User: How can a binder grip a surface where exposed hydrophobic side chains lie among acidic groups and open loop backbone? The target is the uncharacterized Synechocystis protein slr1840.

Target: MRQILIAPDSFKGTLSAGEVCQIALDVLAPEFDCVAHPLADGGEGTLEAIANNLDGQWQTVRVQGPLPDQTVDACYLWLPQEETAVIEMARASGLPLVPVGEHNPEIATSYGTGELITHAARRGAKQIQLAIGGSATNDAGLGLLMALGWQFLDSQGQSVGWGGQALGKVAEIIPPVLNAFPQVTVLCDVTNPFYGANGAAQVYAPQKGADPAMVQRLDQGLRHFARVVREFDGFEINFPRAGAAGGMGGGVAWALETKIESGFTAIAKLTQLEQAMAGCDLVITGEGCFDHQSPQGKVVGGVLELAKKINKPAIIVAGQCQLSQTVLPNVLKIFSLVGPDMPLEKALQHPQTALKKRLVQVKQYLIQSQN

Starting minibinder: SEEKWEKLFEVEELARQIRWLAMNIFYIAEYLKKRGDKDAADKLRELAQRIRDLAEKFEETGNPEYLKQAAELVEEVAELIDEVLEKAEKTGDPKLAKFAEELAEQIEELAERLEK

This is the structural model for those sequences.
């Protein structure tokens, strides 16, 4: 009996990775032995994809929100068997938590994300996977580090406070005396440095509510903080990926000596994707990709690279696909949801129907291939 | 195997503890520099840098020789911190004395782990 691994990304805006898997199981399972392995890339749907693959416990904690007067109930996923917590920064310090018109990265704090890390550590976490997409902040992780016990003082010996406005005030760093903290891995796919023309403030602060004058102040604050860190222990904080999440990537790399991994790589390792794929005869992967000009998603690319490495054939099901079978020799066929029988508008309005229709065609293809 | 995973985690955890110790040594060195004790500050800063570098090599390779070298530098730091604590008590600097005591306890805990 042919065993099929179903390892998709979400069809963003339409179907979760879990929903894609369920539709594929409903269509294929009578004829094939199917295993669902929903995936994500460290962005939207990451906790849910992991919860579908592993026995996890949702933990809800009341923490500091991005605005100083705001508390939020934020959840993370505790994986007791793996001694790992998976935390999405955006659930405590994310831009969606900030009311429209109140977006301000000079004020927004990452303190609540630090509180989630503290809670996970007390729960027994030895490792934390920290997804940092969707942040409201440009504070370089100062809030997070303060929640963990760091003190950042100005020239008067007073706390610099929260937010991106605090960065330029830092004159003295007092680390906590740490006995043990979990090992933190930052899930990050952007490559922006800490400051400069391609840095956190210049590239990302505008979408967080910064006007041009604020962008310049935030970038100057990041430059100042980088100088203070270098004077403190010689660490060079302005490296690729350090600008992720308003400088969080650099701040926690310096203070917590975090690893930085792609979201897909970390999730694939945590859910044991390679072992699951090694046990199958065929992999079906896919993504929404309804924008014809978008490049291949990180999940599909990662699944296909792994399938090639271990010599497993693959089938791709996508909204519209720009991949060429000649570049990926292990890809047997590509099925696009959009086609002559399913125009783009109809596929977007009825994504479950469009996906089911293509999966029926995948099933027919696989049955014919056995003959 | 589970045994290999547990040993890798122990290497990473121990290396991180050593690097956090180095960060605390950098703090004391900066504090001493601001107070005019340049010789002690320079020595501690140099040791912290070497300890941090050895911890990174230990984590990358798993080679216990780097850990042994780091442990020797940590013992040298322990001696300097005892001297710092004595000076802090004589000159009435309770902030430095408290932090030096906390660091000495961290060093002793790490030394016990390293003997295993």
């Amino acid at each position: 009996m042919r065993q099929i691994l179903i390892a998709p990304d979400s069809f963003k805006g339409t179907l979760s990775a879990g929903e894609v898997c369920q539709i594929a199981l409903d269509v294929l399972a009578p004829e094939f032995d199917c295993v669902a392995h929903p995936l994500a890339d460290g962005g939207e749907g990451t906790l849910e994809a992991i919860a579908n693959n592993l026995d996890g416990q949702w933990q809800t904690v009341r923490v500091q929100g991005p605005l100083p007067d705001q508390t939020v109930d934020a959840c993370y996923l505790w994986l007791p068997q793996e001694e790992t917590a998976v935390i999405e920064m955006a659930r405590a310090s994310g831009l969606p938590l900030v009311p429209v018109g109140e977006h301000n990265p000079e004020i927004a704090t990452s303190y609540g994300t630090g509180e989630l890390i503290t809670h996970a550590a007390r729960r027994g976490a030895k490792q934390i996977q920290l997804a940092i997409g969707g942040s409201a902040t440009n504070d370089a992780g100062l809030g997070l580090l303060m929640a963990l016990g760091w003190q950042f003082l100005d020239s008067q010996g007073q706390s610099v406070g929260w937010g991106g406005q605090a960065l330029g005030k830092v004159a003295e760093i007092i680390p906590p005396v740490l006995n043990a903290f979990p090992q933190v891995t930052v899930l990050c796919d952007v490559t922006n440095p800490f400051y400069g023309a391609n840095g956190a403030a210049q590239v990302y602060a505008p979408q967080k509510g910064a006007d041009p004058a604020m962008v310049q102040r935030l970038d100057q604050g990041l430059r100042h903080f980088a100088r203070v860190v270098r004077e403190f222990d010689g660490f060079e904080i302005n490296f690729p990926r350090a600008g992720a999440a308003g400088g969080m990537g650099g701040g926690v790399a310096w203070a917590l000596e975090t690893k930085i991994e792609s979201g897909f790589t970390a999730i694939a390792k945590l859910t044991q994707l390679e072992q699951a794929m090694a046990g199958c005869d065929l992999v079906i992967t896919g993504e929404g990709c309804f924008d014809h000009q978008s490049p291949q998603g990180k999940v599909v690319g990662g699944v296909l690279e792994l399938a090639k490495k271990i010599n497993k054939p693959a089938i791709i099901v996508a909204g519209q696909c720009q991949l060429s079978q000649t570049v990926l020799p292990n890809v047997l066929k590509i099925f696009s949801l959009v086609g002559p029988d399913m125009p783009l508008e109809k596929a977007l309005q009825h994504p479950q129907t469009a996906l089911k229709k293509r999966l029926v065609q995948v099933k027919q293809y696989l049955i014919q291939s056995q003959n | 195997s589970e045994e290999k995973w547990e040993k890798l985690f122990e290497v990473e955890e121990l290396a991180r503890q050593i690097r956090w110790l180095a960060m605390n040594i950098f703090y004391i060195a900066e504090y001493l520099k601001k107070r005019g004790d340049k010789d002690a500050a320079d020595k501690l800063r140099e040791l912290a840098q070497r300890i941090r570098d050895l911890a990174e090599k230990f984590e990358e390779t798993g080679n216990p020789e780097y850990l042994k070298q780091a442990a020797e530098l940590v013992e040298e730091v322990a001696e300097l911190i005892d001297e710092v604590l004595e000076k802090a008590e004589k000159t009435g600097d309770p902030k430095l004395a408290k932090f030096a005591e906390e660091l000495a306890e961290q060093i002793e805990e790490l030394a016990e782990r390293l003997e295993k």

Reply: It must cover nonpolar surface while giving partners to polar groups that lose their water. All structures and outcomes here are computed predictions, plausible but untested by measurement. The binder begins with helix 1 across target Trp150, Pro175 and Phe232, helix 2 near Asp233, and helix 4 against the Val177 loop.

User: What does F26W+K34N+E102V do to the binder?

Reply: It is predicted to weaken binding greatly. Originally, Phe26 rests on target Phe232 and Asp233, Lys34 grazes target Glu172, and Glu102 meets target Val177. The mutant cannot be placed reliably, so contacts don't explain the loss. The start remains the working design.

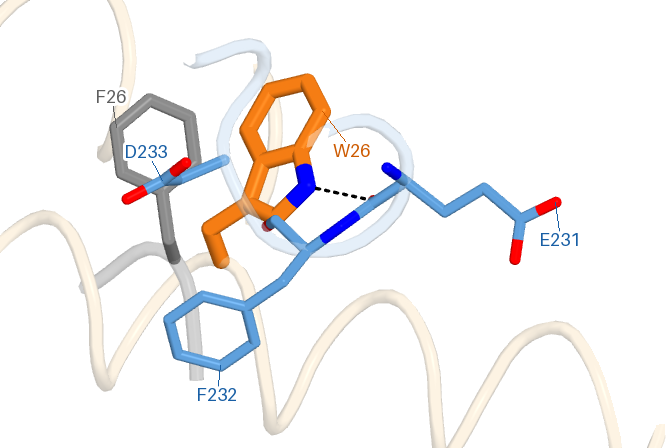
F26W, with the old side chain gray, the new one orange, and target Glu231, Phe232 and Asp233 blue. Each close-up shows one of several predicted models, with close polar atoms joined by dashes; the discussion ignores those that don't recur across predictions.

User: And Q17N+M23Y+Q106Y?

Reply: Predicted binding hardly changes, so the mutant is set aside. Tyr23 trades methionine's contact with target Phe232 for Trp254 and Ala255, hydrogen bonding to the Trp254 backbone. Tyr106 leans on target Leu178 where glutamine bonded to its backbone, and Asn17 loses a faint contact. Gains and losses may cancel.

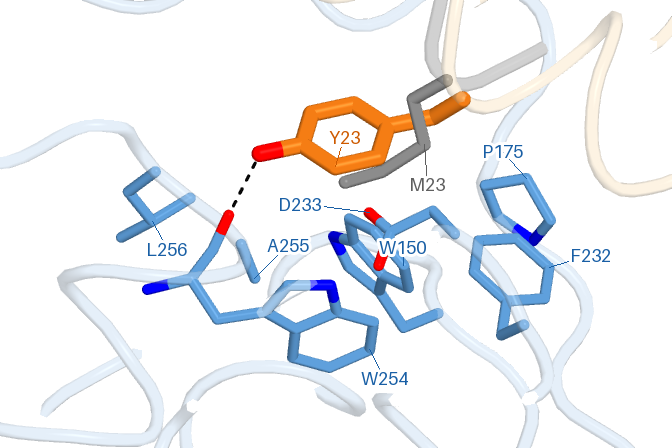
M23Y beside target Trp150, Phe232 and Trp254.

User: What about W20I+Y27M+Q106R?

Reply: This probably weakens predicted binding and is dropped. The smaller Ile20 keeps target Leu178 but loses Phe181, while Met27 covers the same residues as tyrosine. Arg106 gives up the backbone hydrogen bond to lie along target Val177 and Asn179. No single mutation can be blamed.

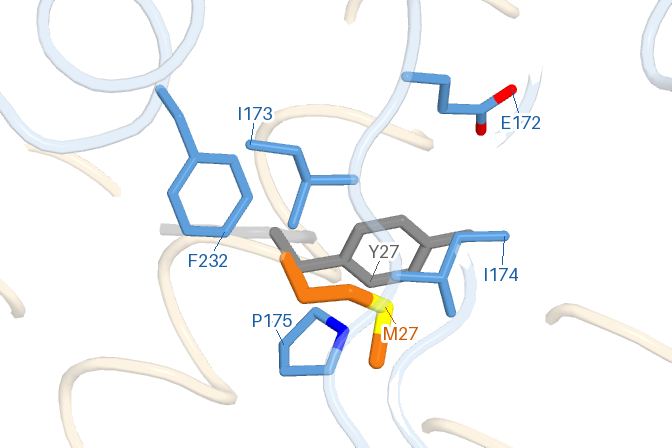
Y27M beside target Ile174, Pro175 and Phe232.

User: How does E30I+K95R+Q106F fare?

Reply: It is predicted to strengthen binding greatly and becomes the working design. Ile30 reaches target Phe232, where glutamate had no stable contact. On helix 4, Arg95 turns a glancing contact into a salt bridge with target Glu172, and Phe106 exchanges the hydrogen bond for packing against target Val177 and Asn179. Nonpolar burial and charge pairing may both contribute.

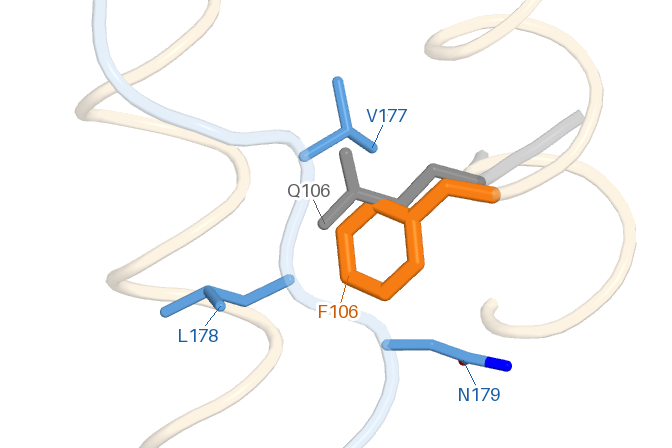
Q106F beside target Val177, Leu178 and Asn179.

User: What happens with M23Q+R45W?

Reply: Much weaker binding is predicted, so neither stays. Met23 sat among target Trp150, Pro175, Phe232, Trp254 and Ala255, while Arg45 on helix 2 bonded to the target's Phe232 backbone. Losing either interaction could matter, but the mutant has no dependable placement to inspect.

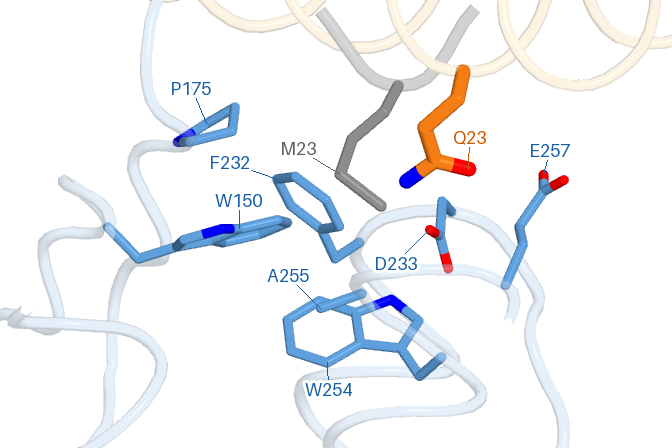
M23Q beside target Trp150, Pro175 and Phe232.

User: And F9D+F106L?

Reply: The pair is predicted to weaken binding sharply and is discarded. Asp9 loses phenylalanine's contact with target Lys126. Leu106 only brushes target Leu178, leaving Val177 and Asn179. Both replacements may be too short to cover what the rings did.

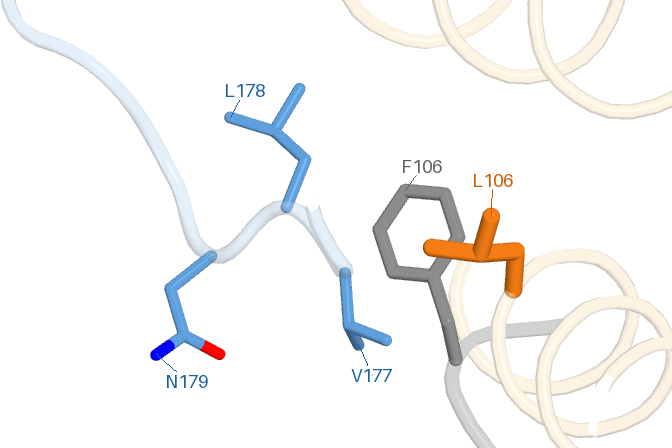
F106L beside target Val177, Leu178 and Asn179.

User: What about M23Y+F106N?

Reply: Modelled binding is far weaker, and the working design stands. Tyr23 bonds to the backbone of target Trp254 but loses methionine's other neighbors, and Asn106 retains only target Val177. Tyr23 appeared earlier in a neutral mutant, which casts suspicion on losing Phe106 without isolating it.

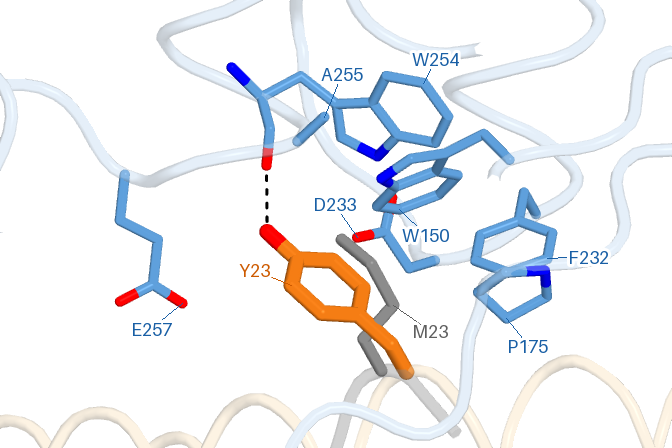
M23Y beside target Trp150, Trp254 and Glu257.

User: What does M23K+N24L do?

Reply: It is predicted to strengthen binding, and both mutations carry forward. Like methionine, Lys23 lies against target Trp150, Phe232 and Ala255, but it adds salt bridges to Asp233 and Glu257 and a hydrogen bond to the Trp254 backbone. A hydrocarbon stem with a charged tip seems suited to this acid-edged hydrophobic patch. Leu24 keeps asparagine's contact with target Val177 and adds Pro175, so it may share the credit.

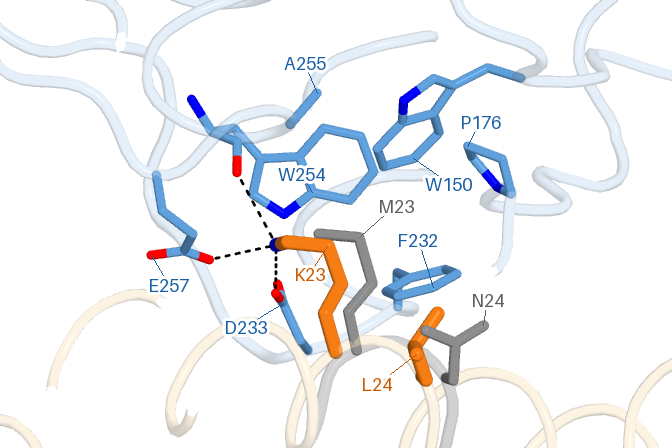
M23K+N24L beside target Trp150, Asp233 and Glu257.

User: And W20V alone?

Reply: Predicted binding stays about level, and Trp20 is retained. Valine loses target Trp150 and Pro176, keeps Phe181 and gains Glu257. Binder Arg16 makes new hydrogen bonds to the target backbone, perhaps compensating for the missing ring.

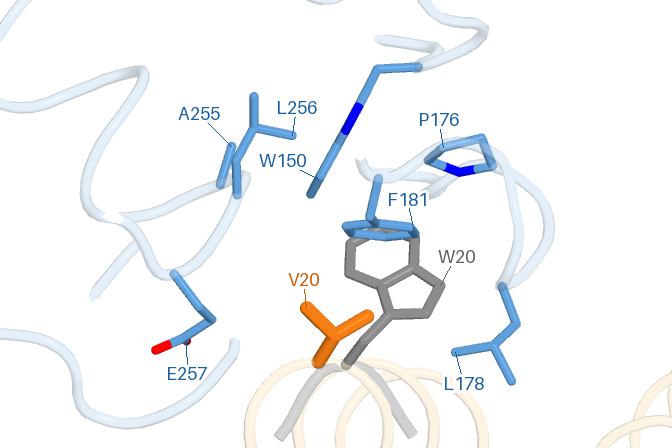
W20V beside target Trp150, Phe181 and Glu257.

User: How about K23L?

Reply: Binding is predicted to weaken greatly, so lysine stays. Leucine still touches target Trp150 and Phe232 but cannot form the salt bridges or the backbone hydrogen bond. This single mutation suggests that hydrophobic contact alone cannot replace lysine's charged tip.

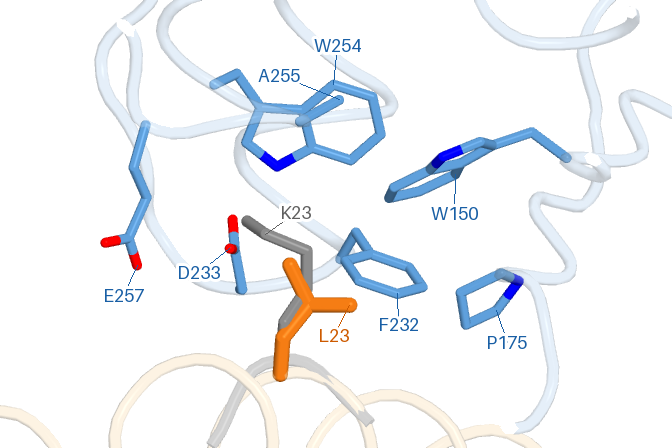
K23L beside target Phe232, Asp233 and Glu257.

User: What does W20Y do?

Reply: Slightly stronger binding is predicted, and Tyr20 joins the working design. It keeps target Trp150, exchanges Phe181 for Leu178 and Glu257, and hydrogen bonds to the Pro176 backbone. A ring whose hydroxyl can pair with the loop may explain the small gain.

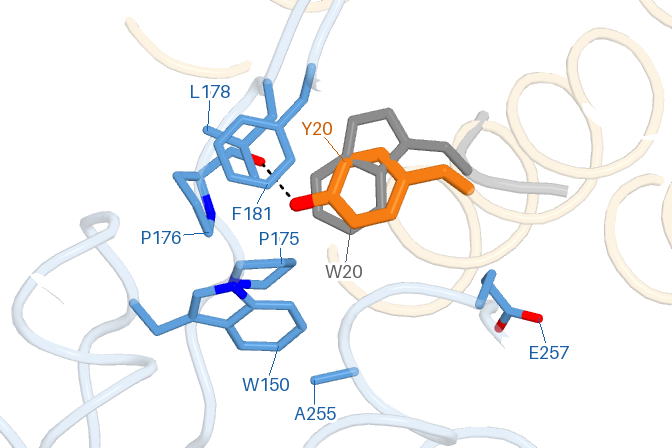
W20Y beside target Trp150, Pro176 and Leu178.

User: And R16Y+E102I+F106S?

Reply: These are predicted to weaken binding severely and are left out. Tyr16 replaces arginine's backbone bond to target Phe181 with bonds to Pro182 and Leu256, and Ile102 extends from target Val177 to Leu178 and Asn179. However, Ser106 loses hold of that loop, the binder shifts, and its Arg19 loses packing and a hydrogen bond with target Glu257. The new contacts apparently cannot offset this.

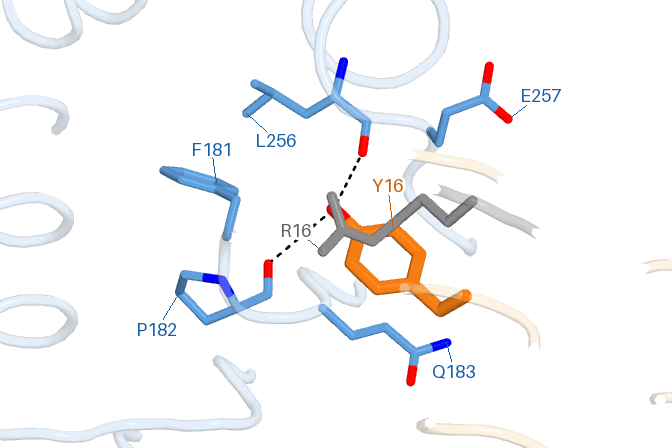
R16Y beside target Pro182, Gln183 and Leu256.

User: What about Y27F?

Reply: The prediction is essentially unchanged, so tyrosine remains. Either ring covers target Ile174, Pro175 and Phe232, suggesting that the hydroxyl adds little here.

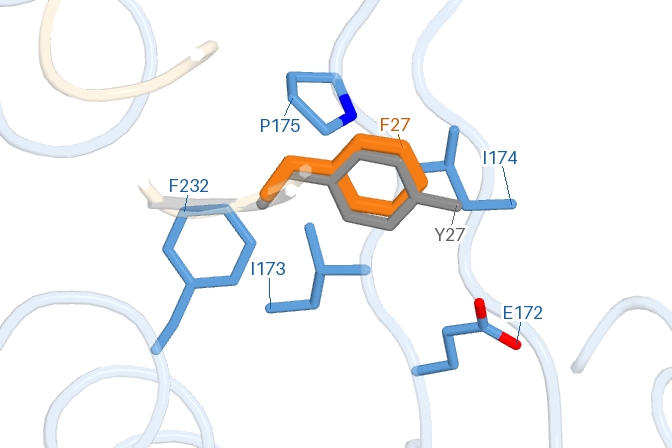
Y27F beside target Ile174, Pro175 and Phe232.

User: And Y27K+E102K?

Reply: No clear change in binding is predicted, and neither is adopted. Lys27 preserves tyrosine's packing while adding a salt bridge to target Glu172 and a backbone bond to Ile173. Lys102 touches target Val177 as glutamate did. The cost of stripping water from charged groups may offset the added bonds.

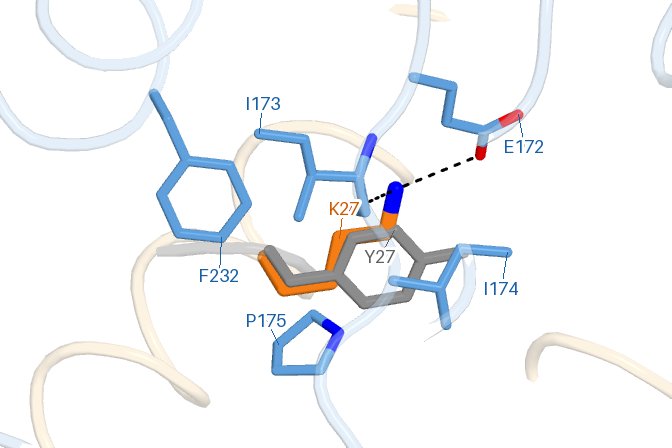
Y27K beside target Glu172, Ile173 and Phe232.

User: Which design comes out best overall?

Reply: The one carrying W20Y+M23K+N24L+E30I+K95R+Q106F. Its interface is modelled with confidence, and its predicted binding is far stronger than the start's.

Final design: SEEKWEKLFEVEELARQIRYLAKLIFYIAIYLKKRGDKDAADKLRELAQRIRDLAEKFEETGNPEYLKQAAELVEEVAELIDEVLEKAEKTGDPRLAKFAEELAEFIEELAERLEK

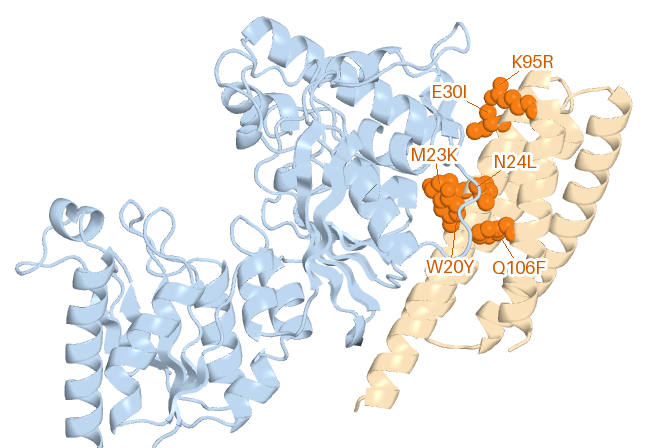
The final complex, with the target pale blue, the binder pale orange and side chains that differ from the start as orange spheres.

User: So what does this target want from a binder?

Reply: The predictions favor lysine at binder position 23, crossing target Trp150 and Phe232 to reach Asp233 and Glu257. Around it, they favor nonpolar cover for target Pro175, Val177 and Phe232, supplied by binder Leu24, Phe26, Ile30 and Phe106, though none is varied alone. Tyrosine has a slight edge at position 20, while position 27 tolerates a ring or a long lysine chain.

At the margins, the favored design pairs binder Arg19, Arg52 and Arg95 with target Glu257, Asp233 and Glu172, and binder Glu12 with target Lys259. Its Arg16 and Arg45 hydrogen bond to the target backbone.

The predictions argue against leucine at position 23 and, less directly, against shrinking Phe106, since every mutant that does so fares far worse. Extra hydrogen bonds alone are no assurance of stronger predicted binding, especially when packing is lost elsewhere.